The target was a YcgL domain-containing protein from Pseudomonadota.

Target sequence: MSNAYIYVFTPKEFSQQDVADFLDQTEGIDNWFYSMPNSMFIVGTVPARTLSRLLKERFGEHRHLITIISKKARAGWLPKEHWNLIPSEDA

Starting nanobody, numbered sequentially rather than by an antibody scheme: DVQLVESGGGVVQPGGSLRLSCVASGYPVSSLSMGWYRQAPGKEREKVAHISISGSTYYADSAKGRFTISRDESKNTVYLQMNSLRPEDTAAYYCRAKDYYYGLPYWGQGTLVTVSS

Modelled complex:
Amino acid sequence: MSNAYIYVFTPKEFSQQDVADFLDQTEGIDNWFYSMPNSMFIVGTVPARTLSRLLKERFGEHRHLITIISKKARAGWLPKEHWNLIPSEDA
Amino acid sequence: DVQLVESGGGVVQPGGSLRLSCVASGYPVSSLSMGWYRQAPGKEREKVAHISISGSTYYADSAKGRFTISRDESKNTVYLQMNSLRPEDTAAYYCRAKDYYYGLPYWGQGTLVTVSS
């Protein structure tokens, strides 16, 4: 079952691009993208708890949150192309 | 805009080899996150191999030791060398690129690989 998450983090000695490079090498990640600083959208089958642990292992302890993006209760102002990358209710 | 054209698919016997090519235009491959995916009939598309902008590579367990991803910046091309092919490798193979500005994906049209005796 694939989920869409938002990962928000305190940048330490790594960037969104460093996270992207790591996710490209991570099993269970279907997609990633970002639209805002210090955050990533992550789509995949990896549970949130596991993803949090993997990010901590790779980048060290840092303040962060990973939460599922609701398929119904969500709102925002993003480019259409970015919205289209977030799975809908039908997924 | 990134445009991707795959080639190199075909029919081979078990144990054979193929090299898939993905020619990119619109951006240098050195500025793209590039990967190969495949989709067998009735199955979901799955990641097979990936090469990041830094040159780090990833292989799915099913491909490790048999497949090699590489890029040739002078030809703006990413390759997938597939050795020791098995019938289970039969699928449509797709090249995917993502820019590192937002991570928006671009897909090629696919190339068919059939492994059968």

Every structure and binding outcome here was predicted, with no experimental affinity measurement behind it.

Y58S/Y101S/Y102F, when placed in the starting design, shifted predicted binding unfavorably. In CDR2, Y58 had packed against target Q25 and hydrogen-bonded to E27. In CDR3, Y101 only grazed target Y34, while Y102 paired backbones with Y34 and lay against S35 and H82. The mutant could not be docked reliably, so its contacts were unknown. Losing the ring at 58 was a plausible cost, but the substitutions could not be separated.

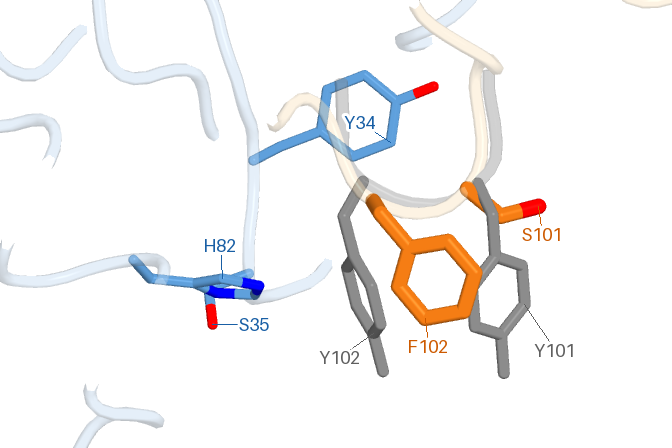
Y102F and Y101S, laid onto the earlier pose near target Y34, S35 and H82, with old side chains gray, new ones orange and target residues blue. Dashes in these pictures mark polar contacts in a single prediction; the text goes by what most predictions agree on, which may be fewer bonds.

The S54D/Y101K form of the binder was predicted to grip the target more tightly, and it became the reference. S54 in CDR2 had hydrogen-bonded to target D21, whereas the aspartate made no steady contact; K101 brushed Y34 much as the tyrosine had. The gains lay elsewhere. Binder R96 formed a salt bridge with target D24, and Y100 packed against and hydrogen-bonded to D21, which lost its bond to binder S52. Any benefit thus seemed indirect.

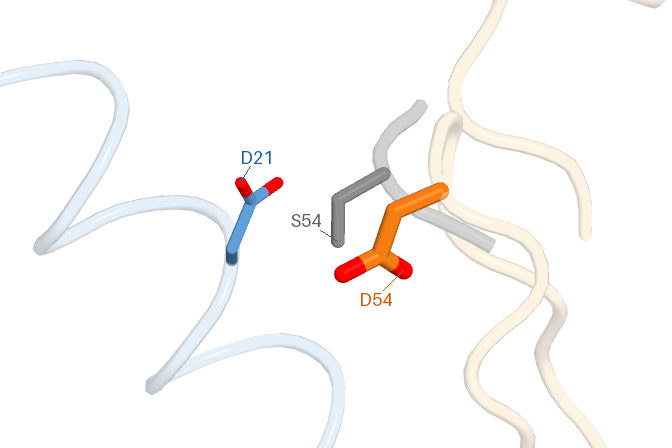
S54D beside target D21.

Think of H50R/I53V/S56G, all in CDR2, as a predicted upgrade to binding. H50 had packed against and hydrogen-bonded to target D24. The longer arginine kept the packing and reached the backbone of D24, T26 and I29, as suits a group rich in hydrogen-bond donors. V53 and G56 barely met the target, like their predecessors. Framework K47 traded a bond to the D24 backbone for a salt bridge with target D30, and binder S52 settled against D21 and D24, although the R96 bridge disappeared. All three substitutions were carried forward, with the credit undivided.

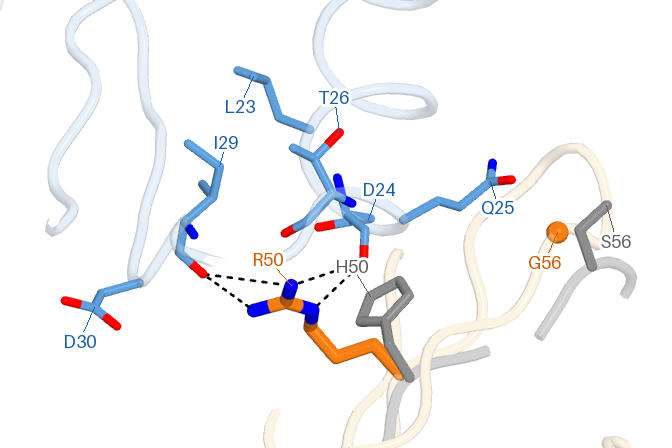
H50R and S56G with target L23, D24, Q25, T26, I29 and D30.

The binder was next altered by Y58R/K98R/Y102L, and its predicted grip was greatly loosened. Y58 had by now spread across target Q25, T26 and E27, while K98 in CDR3 hydrogen-bonded to N31 and the W32 backbone and lay against W32. No dependable complex emerged. Removing two contacting rings, at 58 and 102, might have been enough, even with the charge at 98 preserved.

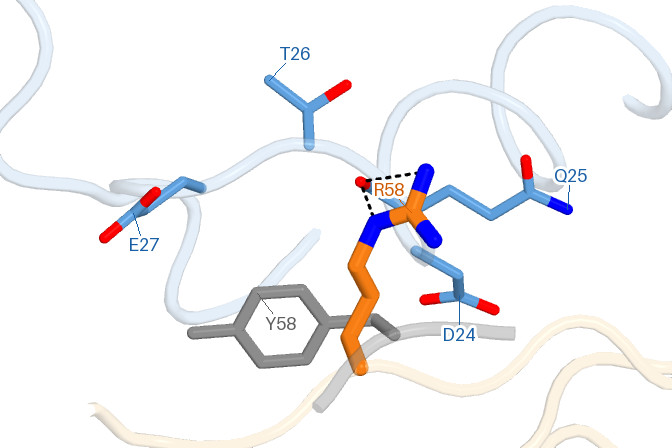
Y58R with target D24, Q25, T26 and E27.

V53I/K98Q/Y100Q, introduced into the reference, shifted modelled binding very unfavorably. I53 stayed peripheral, and Q98 reproduced the lysine's contacts. Y100 had packed against target Q17, A20, D21 and W32 and hydrogen-bonded to Q17 and D21, but glutamine retained only the backbone bond to Y34. Binder K47 lost its bridge to D30, and R50 exchanged its bonds to the D24 and T26 backbone for a salt bridge with D24. A new bond from binder R96 to N31 apparently did not compensate.

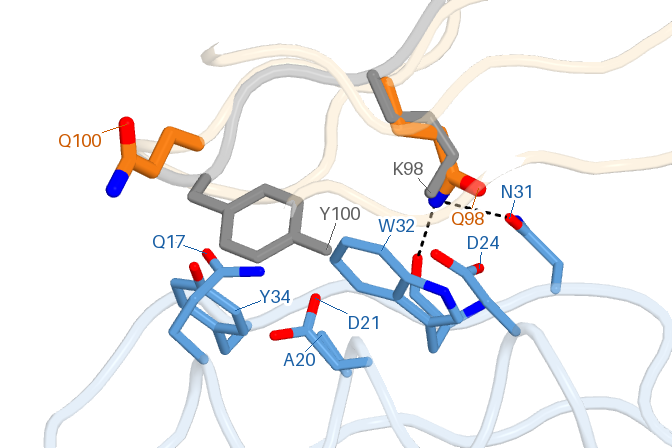
Y100Q and K98Q with target Q17, A20, D21, D24, N31, W32 and Y34.

The K98R/Y100Q form was also expected to hold the target far less tightly. It changed both CDR3 side chains that had rested on target W32, and its placement was too uncertain to read. Since both substitutions had appeared only alongside others, neither could be blamed individually.

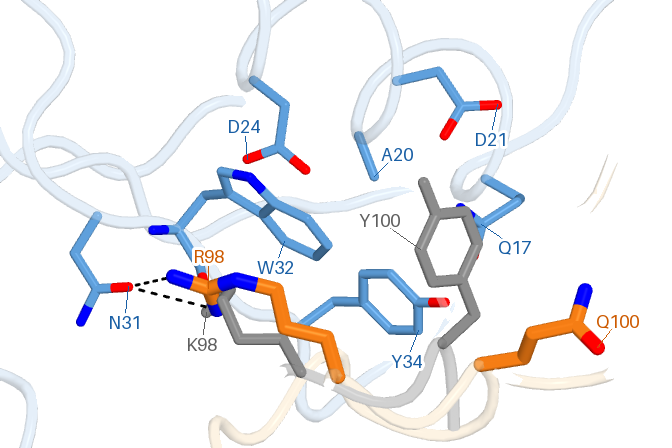
Y100Q and K98R with target Q17, A20, D21, D24, N31, W32 and Y34.

Y100P alone amounted to a predicted upgrade, and this mutant became the reference. Like glutamine, proline gave up the tyrosine's contacts except for the backbone bond to target Y34. This time, however, binder S33 in CDR1 packed against W32, and V53 packed against Q17 and made a backbone hydrogen bond to D21. The large ring was therefore dispensable. Proline may have stiffened CDR3 in a useful shape and let its neighbors approach, which a flexible glutamine would not necessarily do.

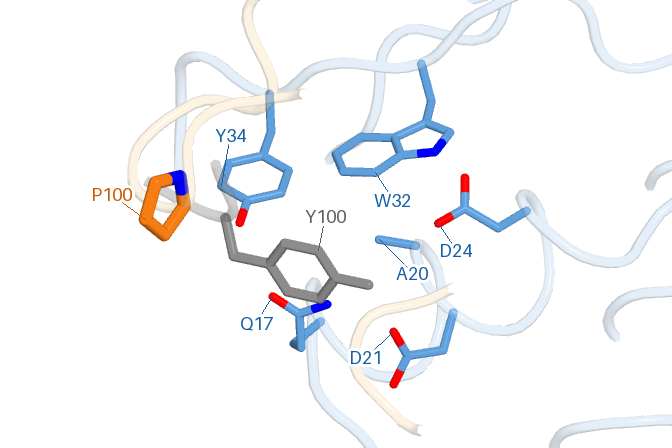
Y100P with target Q17, A20, D21, D24, W32 and Y34.

With D54E/P100K/Y102N, the binder's computed grip slackened severely, and no trustworthy arrangement was found. D54 now lay against target D21 despite their like charges, and glutamate would have preserved that mismatch. More probably, the trouble came from releasing the proline's constraint while removing the ring that covered target S35 and H82.

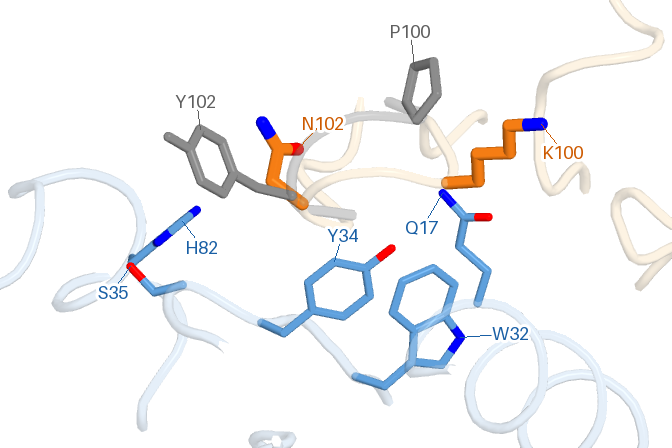
Y102N and P100K with target Q17, W32, Y34, S35 and H82.

Placing S52Y/G56S/Y102P in the reference shifted predicted binding sharply for the worse, leaving the complex unresolved. S52 had fitted against target D21 and D24 and hydrogen-bonded to Q25, perhaps with too little room for tyrosine; G56 had merely skimmed Q25. Proline at 102 removed both the aromatic ring and the backbone amide hydrogen, and might have disturbed the pairing with target Y34.

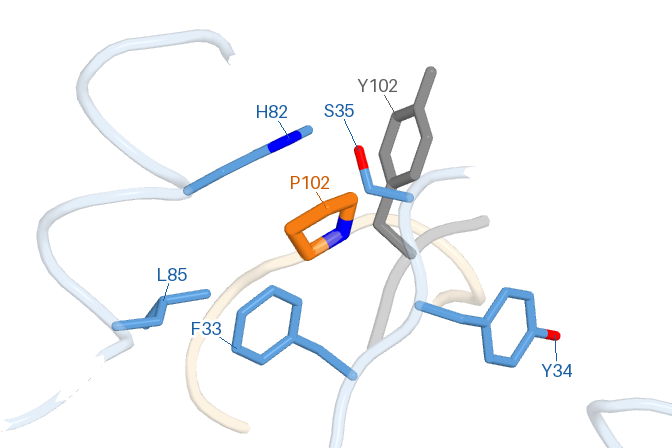
Y102P with target F33, Y34, S35, H82 and L85.

The T57Q/Y58T/K101F form was modelled as gripping far more weakly, with no settled position on the target. T57 and K101 had only brushed target Q25 and Y34, respectively. Suspicion therefore fell mainly on position 58, where threonine was probably too short to cover Q25 through E27 as tyrosine had.

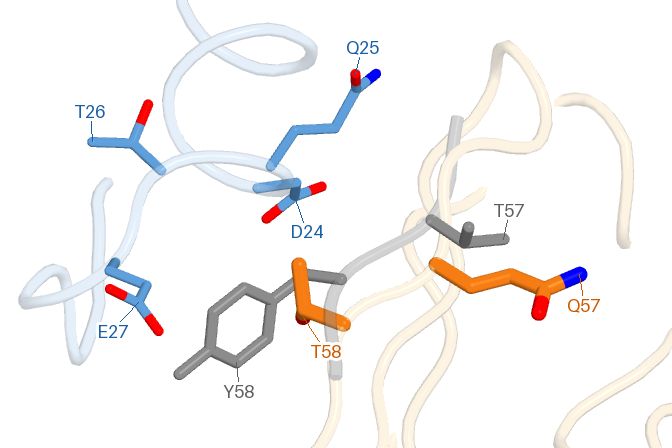
Y58T and T57Q with target D24, Q25, T26 and E27.

Think of R50H/P100R/K101E as a major predicted downgrade. H50 still packed against target D24 but lost the arginine's bonds to the target backbone, and E101 stayed marginal. R100 looked attractive, keeping the Y34 bond while packing against Q17 and forming a salt bridge with D21. Yet binder S33 left W32, V53 left Q17, and K47 lost D30. The new ion pair apparently could not offset the loss of packing that had arrived with the proline.

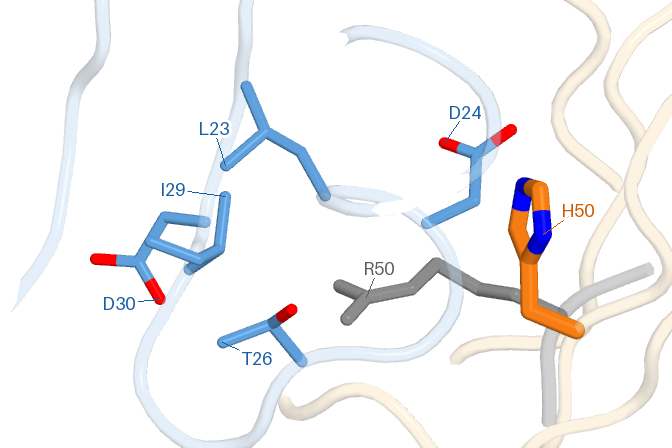
R50H with target L23, D24, T26, I29 and D30.

The binder was then altered by G56H/K98T, which greatly loosened its predicted hold and left the docking uncertain. A short, branched threonine was unlikely to lie along target W32 and reach N31 as lysine and glutamine had. Histidine also added bulk where glycine had sat near target Q25, so either substitution could have contributed.

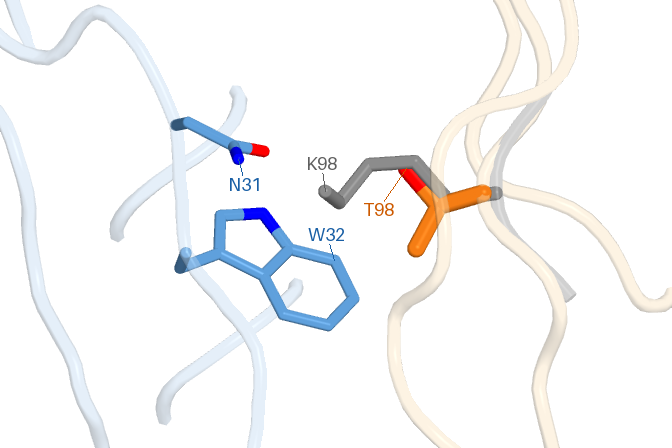
K98T, laid onto the earlier pose, with target N31 and W32.

S52T/D54P/G103N moved computed binding strongly in the unfavorable direction, and no reliable model of the complex resulted. S52 and D54 had both lain against target D21, and G103 in CDR3 had lightly touched W32 and F33. Branching at 52, proline at 54 and a side chain at 103 could each have distorted a loop, but the contacts did not identify a cause.

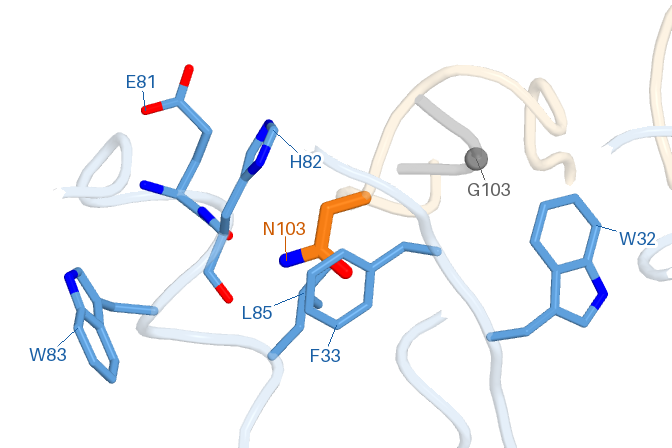
G103N, laid onto the earlier pose, with target W32, F33, E81, H82, W83 and L85.

The P105W form was predicted to grip much less tightly. P105 in CDR3 had made a compact nonpolar contact with target L85, whereas the mutant found no convincing fit. Here a single substitution was responsible. Tryptophan was presumably too bulky, or the loop needed the proline's restricted backbone.

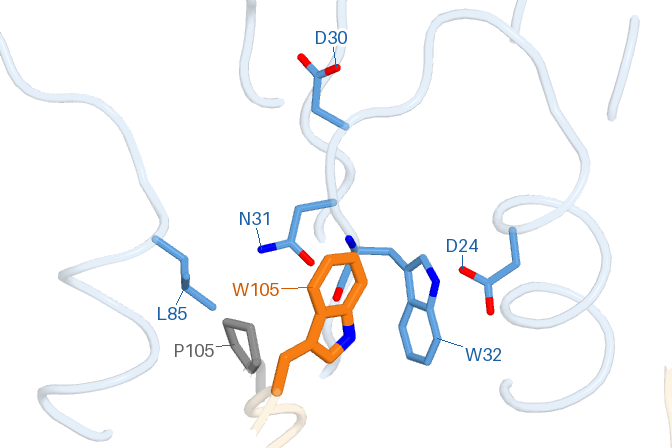
P105W with target D24, D30, N31, W32 and L85.

R50L proved roughly neutral for predicted binding, and the reference kept its arginine. Leucine packed against target D24 but could not hydrogen-bond to the backbone of D24, T26 and I29. Binder K47 swapped its D30 salt bridge for a bond to the I29 backbone, and Y58 lost contact with T26. The arginine's polar network thus seemed less important than it looked, with packing at 50 perhaps sufficient.

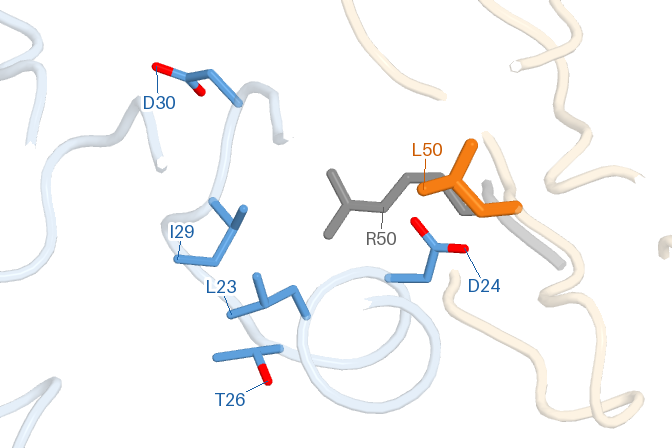
R50L with target L23, D24, T26, I29 and D30.

Restoring two starting residues with R50H/V53I loosened the predicted grip. H50 packed against and hydrogen-bonded to target D24, but I53 only grazed Q17 and D21, losing the valine's packing and backbone bond. The contacts of binder S33 with W32, K47 with D30 and Y58 with T26 also disappeared. Because leucine had been tolerated at 50, the larger residue at 53 was a reasonable suspect, though histidine was not cleared.

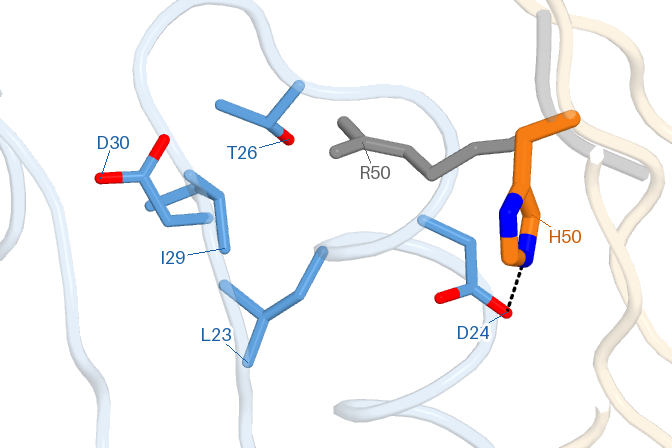
R50H with target L23, D24, T26, I29 and D30.

V53I/G56S, when placed in the reference, shifted predicted binding very unfavorably. I53 still packed against target Q17 but lost the backbone bond to D21. S56 gained packing against Q25, while binder S52 lost its hydrogen bond to that residue and Y58 left T26. Slightly more bulk at these positions may have nudged CDR2 out of its seat.

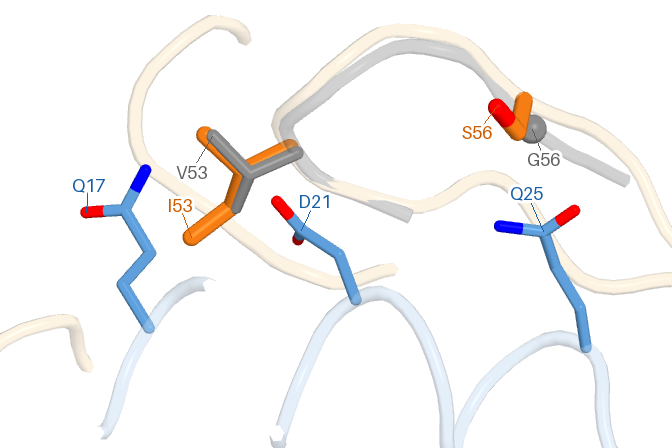
V53I and G56S with target Q17, D21 and Q25.

The S33H/V53A/Y58H form was expected to bind far more weakly and could not be positioned with confidence. S33 had hydrogen-bonded to target D24 while lying against W32, where histidine might have been crowded. Alanine offered less surface to target Q17, and histidine at 58 lacked the tyrosine's reach toward E27. Any of these could have mattered.

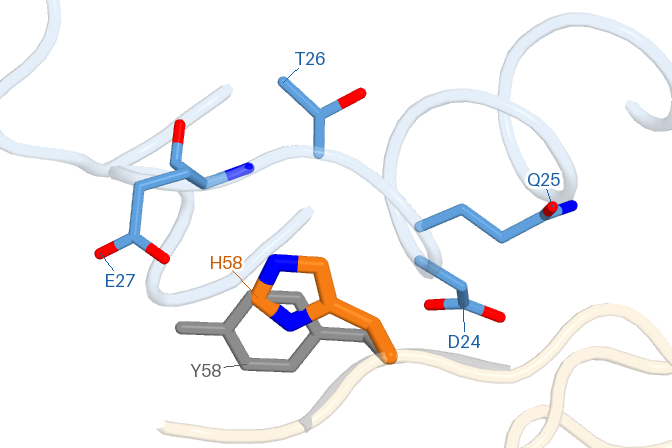
Y58H, laid onto the earlier pose, with target D24, Q25, T26 and E27.

Think of S52N/Y102N as a steep downgrade in predicted binding, again without an interpretable complex. Asparagine enlarged the residue nestled against target D21, D24 and Q25, and replaced the ring lying over S35 and H82. The result fitted a preference for serine at 52 and tyrosine at 102, although neither had been changed alone.

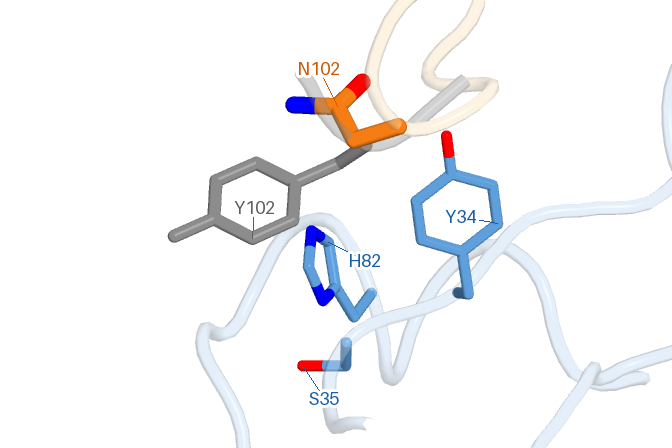
Y102N with target Y34, S35 and H82.

The best design overall carried H50R/I53V/S54D/S56G/Y100P/Y101K. It was predicted to bind far better than the starting nanobody, with a moderately confident interface.

Final sequence: DVQLVESGGGVVQPGGSLRLSCVASGYPVSSLSMGWYRQAPGKEREKVARISVDGGTYYADSAKGRFTISRDESKNTVYLQMNSLRPEDTAAYYCRAKDPKYGLPYWGQGTLVTVSS

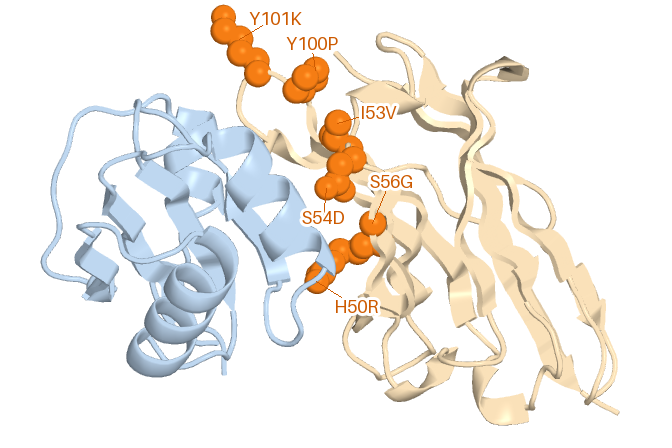
The whole final complex, with the target pale blue, the binder pale orange and side chains that differ from the start as orange spheres.

Against this target, the predictions favored a compact CDR2 over target Q17 through E27, with S52, V53 and G56 small, Y58 spread across Q25 through E27, and S33 from CDR1 between D24 and W32. Position 50 packed against target D24, where arginine and leucine served about equally. In CDR3 they favored a long side chain, K98, against target N31 and W32, backbone bonds from P100 and Y102 to Y34, Y102 and L104 against H82, and P105 against L85.

The clearest evidence, from single substitutions, was for proline over tyrosine at 100 and against tryptophan at 105. Combined substitutions also argued against replacing the tyrosines at 58 and 102 or enlarging 33, 52, 53 and 56. Charge matching alone was a poor guide: an added salt bridge did not ensure better predicted binding, and the best design left binder D54 and D61 close to the acidic target residues D21 and E27.